# Mutations in a minibinder against a SnoaL-like protein

The target was a SnoaL-like protein from Bacteroidota, and the sequence used may represent one domain of it.

Target sequence: MSSVEKMIDQYILAWNQTGLESYSLEFEKCWGSNALYSDQYSEHTGVQGIADFADQSLKFAPDRKFSVLEIPECHHTYGRYAWKVETGGKTNVGYDYFEFNAEFKITKLISFFTLPDDYPIEKLG

Its site combined an aromatic-bearing helix, several strands and loops, and the C-terminal tail. The starting design was a helical minibinder of 70 residues.

Starting design: SEADRRDRARLARLEAEADSLKGVVAAAYVQDPELAHKSPEFKRLERRFERVKRKVRRVRRRLDRRAGLI

Predicted complex (target, then binder):
Amino acid sequence: MSSVEKMIDQYILAWNQTGLESYSLEFEKCWGSNALYSDQYSEHTGVQGIADFADQSLKFAPDRKFSVLEIPECHHTYGRYAWKVETGGKTNVGYDYFEFNAEFKITKLISFFTLPDDYPIEKLG
Amino acid sequence: SEADRRDRARLARLEAEADSLKGVVAAAYVQDPELAHKSPEFKRLERRFERVKRKVRRVRRRLDRRAGLI
Repeated sequence: MSSVEKMIDQYILAWNQTGLESYSLEFEKCWGSNALYSDQYSEHTGVQGIADFADQSLKFAPDRKFSVLEIPECHHTYGRYAWKVETGGKTNVGYDYFEFNAEFKITKLISFFTLPDDYPIEKLG
Repeated sequence: SEADRRDRARLARLEAEADSLKGVVAAAYVQDPELAHKSPEFKRLERRFERVKRKVRRVRRRLDRRAGLI
């Protein structure tokens, strides 16, 4: 297993924790101290930022489980992979672009996933 | 002015809170839209988000009035 594969496996493992302390501990193993998480709705910086986000979103899907759907593809310090999340008997798929450093810590991750059509998007503005 | 400086600091905190709440609202709905629709906790989250957005608009309007823009 490549170092990039291990890094992404650790990132997904971190998302599958429960509780802020566990999130922080596991994200720190793969996440740079000033790393940026970004999706189309919000951005979070550093270990505390992504751990807080993971902890808050868990409350609305307490049985969620994230999985890697493919071996990450990378070249130089850039990569991408697909993931799924399962909760309440449903599955959703997303795609991440990531950048990493020489210590194999993520420095930037941009996540892409589809908002279901029936959410009134104006509520997000 | 000191009032402007205080309001700009408050605005920054409120905007950061609004962005954080937006992310959680979106994540909750993406993860399980049917549970989110039925969850009292999700409705409270949405209401908190709306309250914070209203506070952002109020502080922005106060800054604009002091600057003579409205």

All structures and binding effects described here were computed, and none was measured. Each mutant was made from the working design, the best obtained up to that point, and compared with it. Mutations always refer to the binder.

## The face around target F53 and F60

L45E was predicted to bind worse. The leucine, in binder helix 3, had rested against target F60, and the mutant could not be placed on the target with confidence. A carboxylate is costly to remove from water and probably made a poor partner for the aromatic ring.

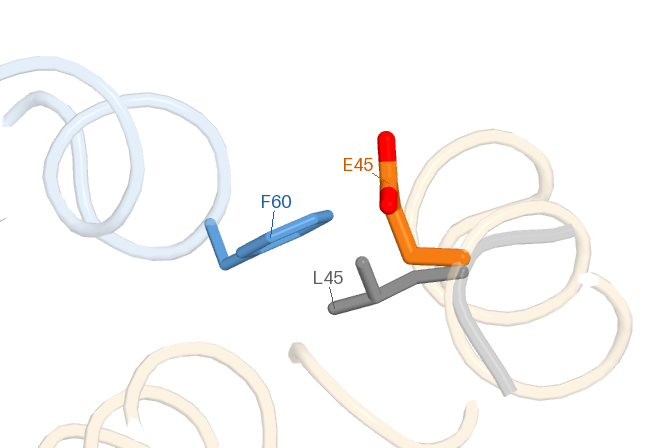
L45E beside target F60, with the old side chain in gray, the new one in orange and target residues in blue. The close-ups each come from a single predicted structure, whose polar contacts are dashed; the discussion ignores those that don't recur across predictions.

Q31E was also expected to be a weaker binder. In helix 1, the glutamine had touched target A61 and formed hydrogen bonds with R64 and the S57 backbone. No reliable complex emerged with glutamate, which cannot donate a hydrogen bond and may have brought charge into too sheltered a space, despite the nearby arginine.

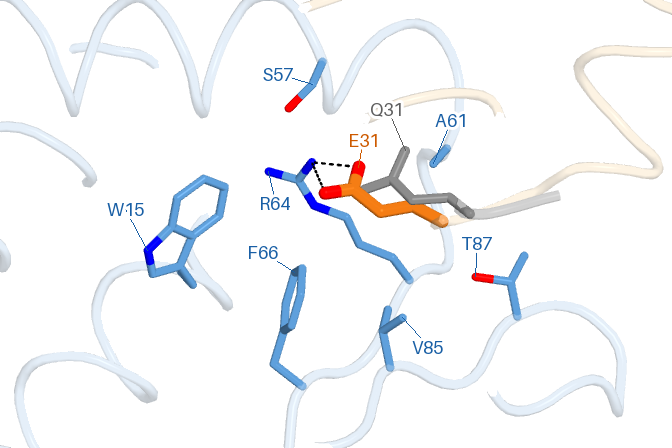
Q31E among target S57, A61, R64, F66 and V85.

For V24L, Y29I and Q31M together, the predicted effect was strongly positive, and this mutant became the working design. Where valine had met target Q56 and F60, L24 lay against F53, Q56 and S57. I29 kept target P116 and Y119 but lost L115 and the hydrogen bond to D118. M31 gave up glutamine's hydrogen bonds, fitted among target S57, A61, R64 and V85, and bonded to T87 through its backbone. Better nonpolar filling at 24 and 31 was a plausible cause, although no mutation was tested alone.

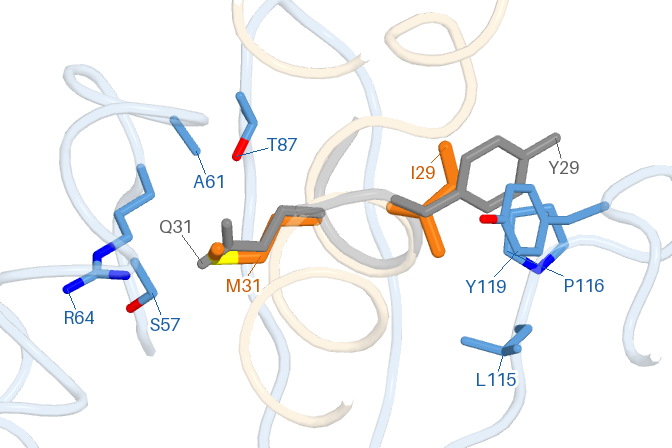
Q31M and Y29I with target S57, A61, R64, T87, P116 and Y119.

The mutant carrying L24Q and L45G was predicted to bind far worse, and its placement was uncertain. One mutation put a polar amide where leucine had covered target F53. The other removed the side chain facing target F60 and introduced glycine, which tends to destabilize helices. Either could have been responsible.

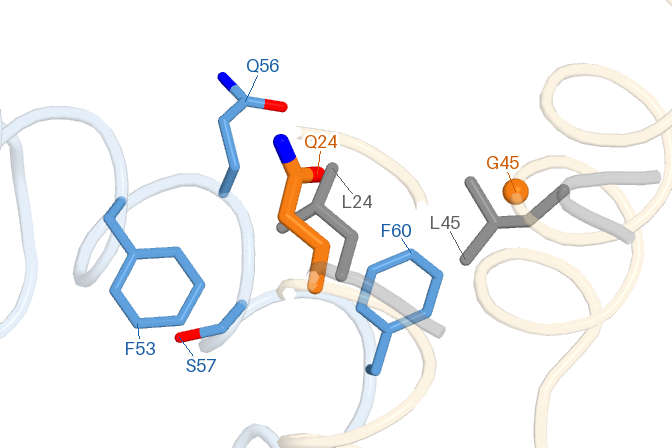
L24Q and L45G with target F53, Q56, S57 and F60.

G23Q, I29L and M31Y were expected to give a much weaker binder, and no dependable arrangement was found. Binder G23 had only grazed target Y41, S42 and F53. Glutamine there, or a rigid ring in methionine's place near target A61 and V85, may have caused crowding. The share of I29L, a change of branching beside target Y119, was unknown.

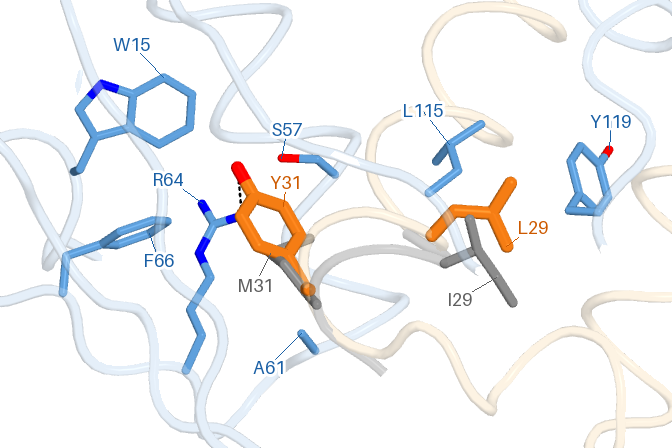
M31Y and I29L with target S57, A61, R64, L115 and Y119.

The predicted effect of G23S, F49L and E50S was strongly negative, again without a trustworthy model of the complex. In helix 3, F49 had leaned on target L124, while E50 had scarcely reached K123. Losing the ring and the acid, or adding a side chain at 23, could each have contributed.

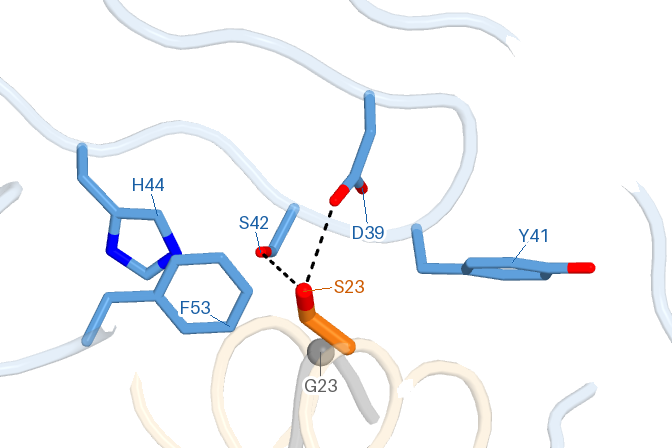
G23S near target D39, Y41, S42, H44 and F53.

## The C-terminal tail and neighbouring strands

With S20Y, A36K and E46W, the design was predicted to bind far worse. Y20, replacing a serine that hardly touched the target, gained contact with target H44 and a hydrogen bond to D52. K36 lay against target Y119, as alanine had. W46 met target K123 and L124 but sacrificed glutamate's salt bridge to K123 and hydrogen bond to Y119. Binder M31 also left target S57 and V85, so the added surface apparently did not repay the losses.

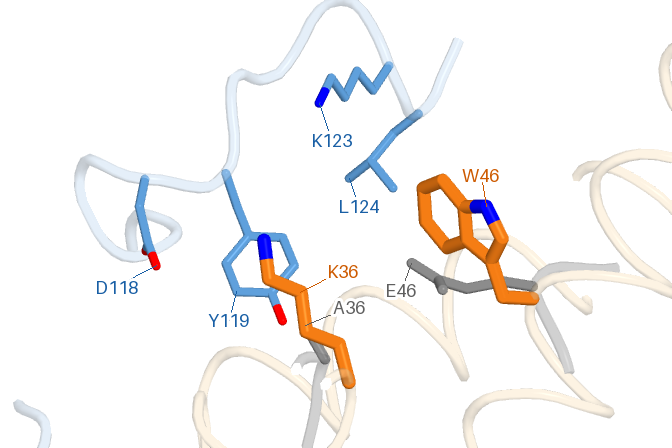
E46W and A36K with target D118, Y119, K123 and L124.

G23S, I29L and P33F produced what was expected to be a weaker binder, in a shifted position. Proline in helix 2 had touched target P116, whereas F33 lay across V85, T87, K90, N92 and L115. L29 traded target P116 for Y41 and L124, and S23 made only slight contact. The shift separated binder L24 from target F53 and binder K22 from Y41, which may have outweighed the new packing.

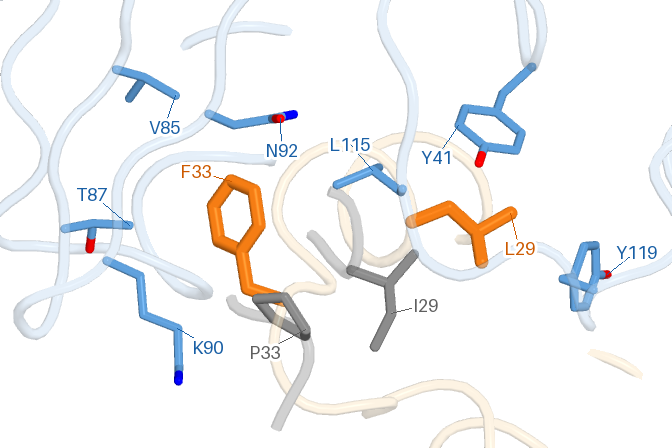
P33F and I29L with target Y41, V85, T87, K90, N92, L115 and Y119.

E50F alone had a large negative predicted effect. The ring made closer contact with target K123 than glutamate had, but removed a negative charge from beside that lysine. Elsewhere, binder K22 lost its hydrogen bond to the target L124 backbone, and binder M31 lost S57 and T87. The local contacts did not clearly explain so large a decline.

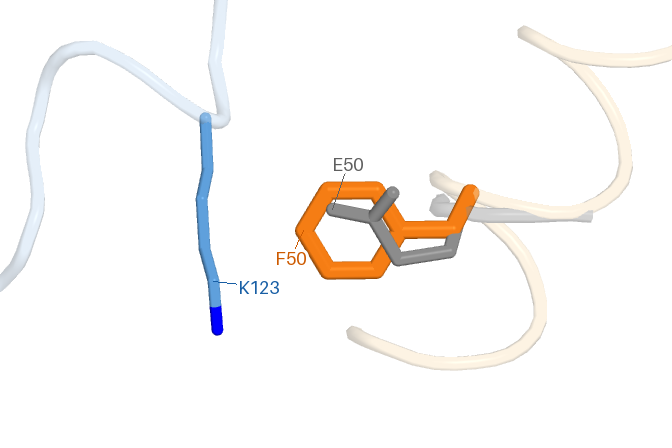
E50F beside target K123.

The K22Y and A26Q mutant was predicted to bind far worse and yielded no credible complex. Both original helix 1 residues had contacted target Y41, and the lysine had also bonded to the L124 backbone. That bond may have been missed, or glutamine may have been too large for alanine's space.

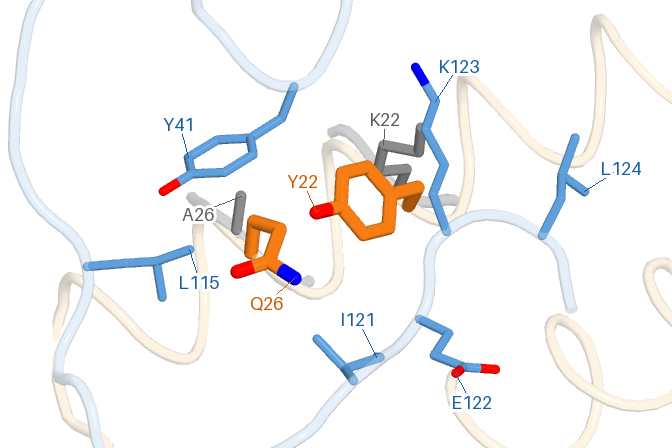
K22Y and A26Q with target Y41, L115, K123 and L124.

Combining M31L, P33F and A36I was expected to make a much weaker binder. L31 retained target A61, R64 and V85 but lost S57 and the backbone bond to T87. F33 extended from target P116 to D118 and Y119, while position 36 switched from Y119 to F60. Binder F42 lost Y119 too, suggesting that the bulkier helix 2 had disturbed its neighbours.

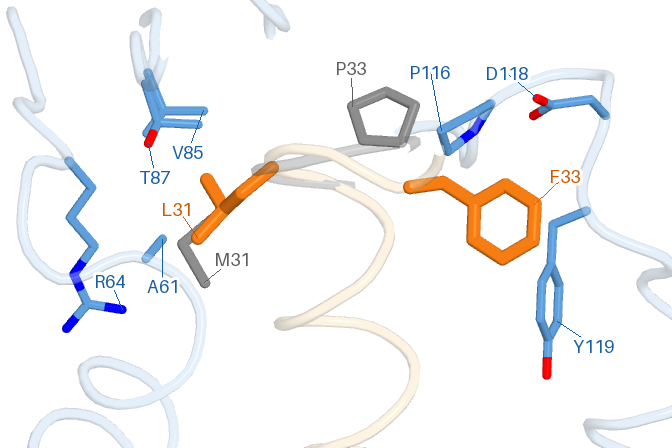
M31L and P33F with target A61, R64, V85, P116, D118 and Y119.

## Helix 1 across the site

D19N with I29Y was predicted to bind better and became the working design. Aspartate had barely reached target Y41 and S42, but N19 settled against S42 and formed a hydrogen bond with the E43 backbone. The restored Y29 regained target L115 and the bond to D118. Both mutations supplied a hydrogen-bond donor, which may have offset binder M31's loss of target S57 and V85, though their effects could not be separated.

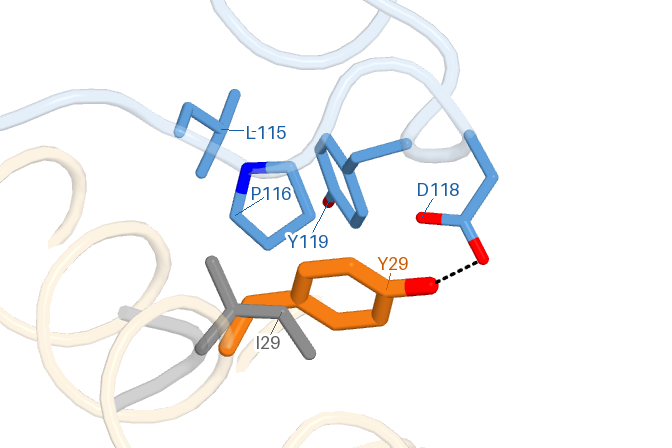
I29Y with target L115, P116, D118 and Y119.

For A27R, Y29K and F49E, the predicted effect was strongly negative, and the binding mode was unresolved. The mutations placed charges at a small position near target F53 and S57, at the ring lying on P116 and Y119, and at the ring covering L124. These largely nonpolar surroundings probably suited charge poorly.

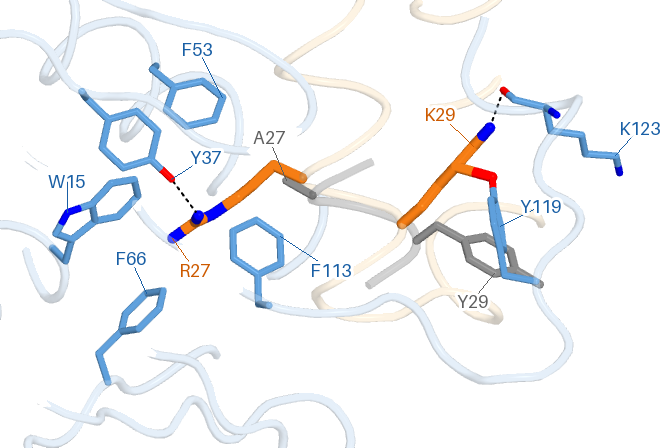
Y29K and A27R with target F53, F66, F113, Y119 and K123.

V30F was expected to be a stronger binder and was carried forward as the working design. Valine had contacted target F113 and L115. Phenylalanine kept the backbone hydrogen bond to target N92 and nestled against W83, N92 and F113, apparently filling an aromatic recess that valine could not. Nearby, binder A26, A27 and M31 gained target L115, F53 and V85, respectively, although binder V25, Y29 and M31 also lost contacts.

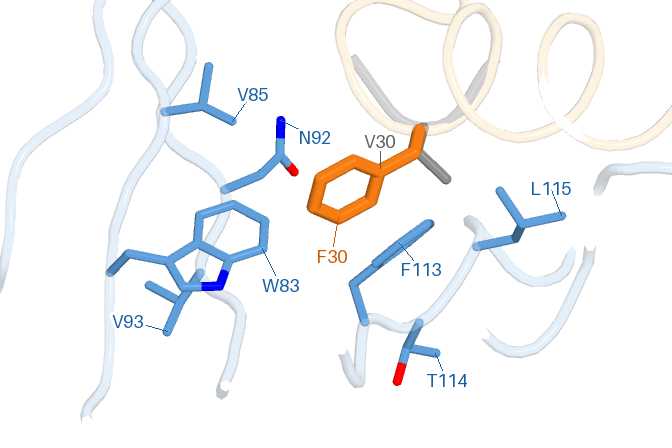
V30F among target W83, V85, N92, F113 and L115.

## The edges near target K90 and L124

K22Q with D32E was predicted to bind worse. Q22 stayed against target Y41 and L124, exchanging the bond to the L124 backbone for bonds to those of Y41 and G125. In the loop after helix 1, D32 had formed a salt bridge with target K90. The longer E32 instead bonded to T87 and approached the like charge of D63, a plausible penalty.

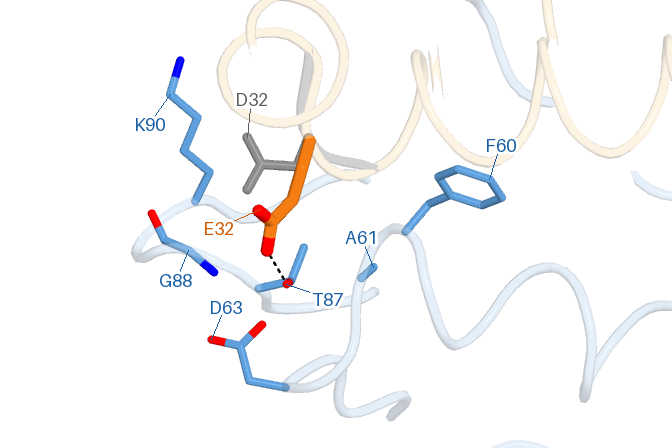
D32E with target D63, T87, G88 and K90.

The predicted effect of K22Y, F42Y and F49Y was negative. Y22 spread over target Y41, Y119, I121 and K123 but lost L124. Y42 remained on target F60, and Y49 moved its packing from L124 to I121 while bonding to the L124 backbone. Binder E46 lost its hydrogen bond to target Y119, and the rearranged contacts along the tail seemed a poorer fit overall.

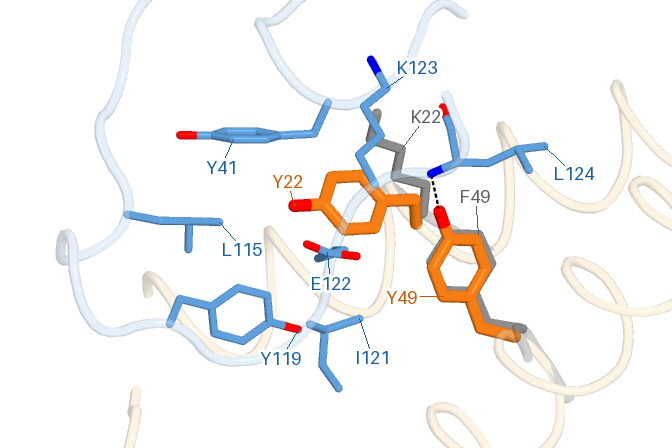
K22Y and F49Y with target Y41, Y119, I121, K123 and L124.

## The region between target Y41 and F60

G23K, A28V and E34N were expected to yield a much weaker binder, for which no convincing placement was obtained. The first two added bulk where glycine had skirted target Y41 and F53 and alanine had met F60. The third removed the charge that paired with target K90. Crowding and the lost ion pair were both possible causes.

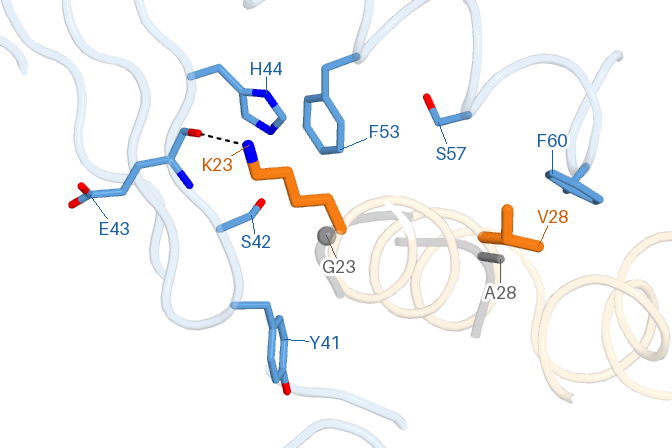
G23K and A28V with target Y41, S42, H44, F53 and F60.

G23E by itself was predicted to bind far worse. Where glycine had made almost no contact, glutamate pressed against target D39, Y41, S42, H44 and F53 and bonded to H44. Its charge, however, sat close to that of D39, and binder N19 lost its hold on target S42 and E43. Since serine, glutamine and lysine had also appeared only in poorer mutants, limited room probably mattered as well as repulsion.

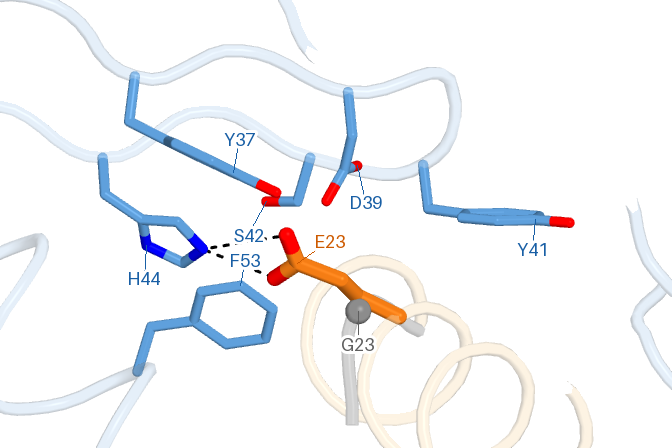
G23E among target D39, Y41, S42, H44 and F53.

N19Q, L24F and A28F had a strongly negative predicted effect. Q19 still touched target S42 but lost the bond to the E43 backbone. F24 kept target F53 and Q56 without S57, and F28 met only F60, as alanine had. The larger rings gained no new partners and may have kept helix 1 from seating closely.

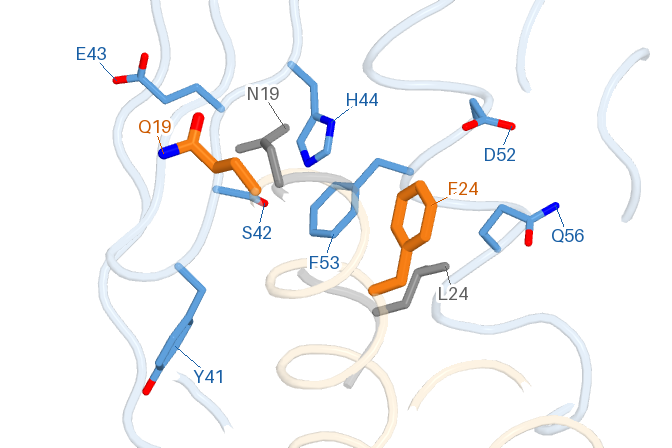
L24F and N19Q with target S42, E43, H44, F53 and Q56.

## What the target wants from a binder

The best design overall was the V30F mutant, which carried D19N, V24L, V30F and Q31M relative to the start, with Y29 restored. It was predicted to bind far better than the starting design, and its interface was modelled with confidence.

Final design: SEADRRDRARLARLEAEANSLKGLVAAAYFMDPELAHKSPEFKRLERRFERVKRKVRRVRRRLDRRAGLI

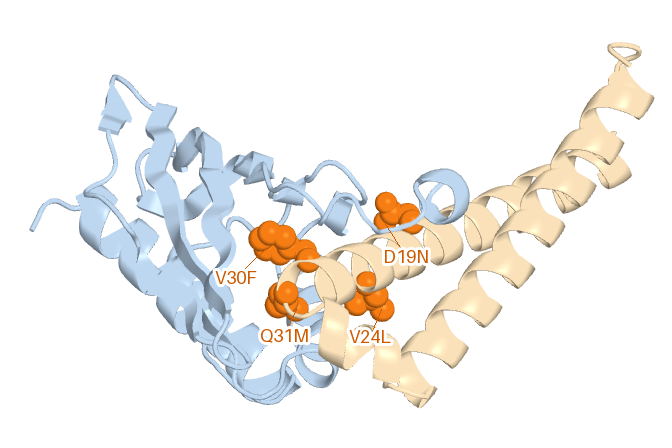
The final complex, with the target in pale blue, the binder in pale orange and side chains that differ from the start as orange spheres.

The predictions favored a nonpolar core carried mainly by binder helix 1: leucine at 24 against target F53, an aromatic ring at 30 beside W83 and F113, and flexible methionine at 31 near A61 and V85. Of these, only F30 was introduced alone. Small residues appeared to suit binder 23 and 26 to 28, especially glycine at 23. From helix 3, F42 and L45 covered target F60, and F49 covered L124.

Around this core, the predictions favored polar groups of matching length and charge. Binder N19 and K22 bonded to the target backbone at E43 and L124, and binder Y29 lay on target P116 and Y119 while bonding to D118. Binder D32 and E34 paired with target K90, and binder E46 with target K123.

Single mutations argued against glutamate at binder 23, 31 and 45, and against phenylalanine in place of E50. Combined mutations suggested, less firmly, avoiding a ring at 33, extra bulk at the small helix 1 positions and an acid near target D63. Added contact was often predicted to be unhelpful when it displaced existing packing or polar bonds.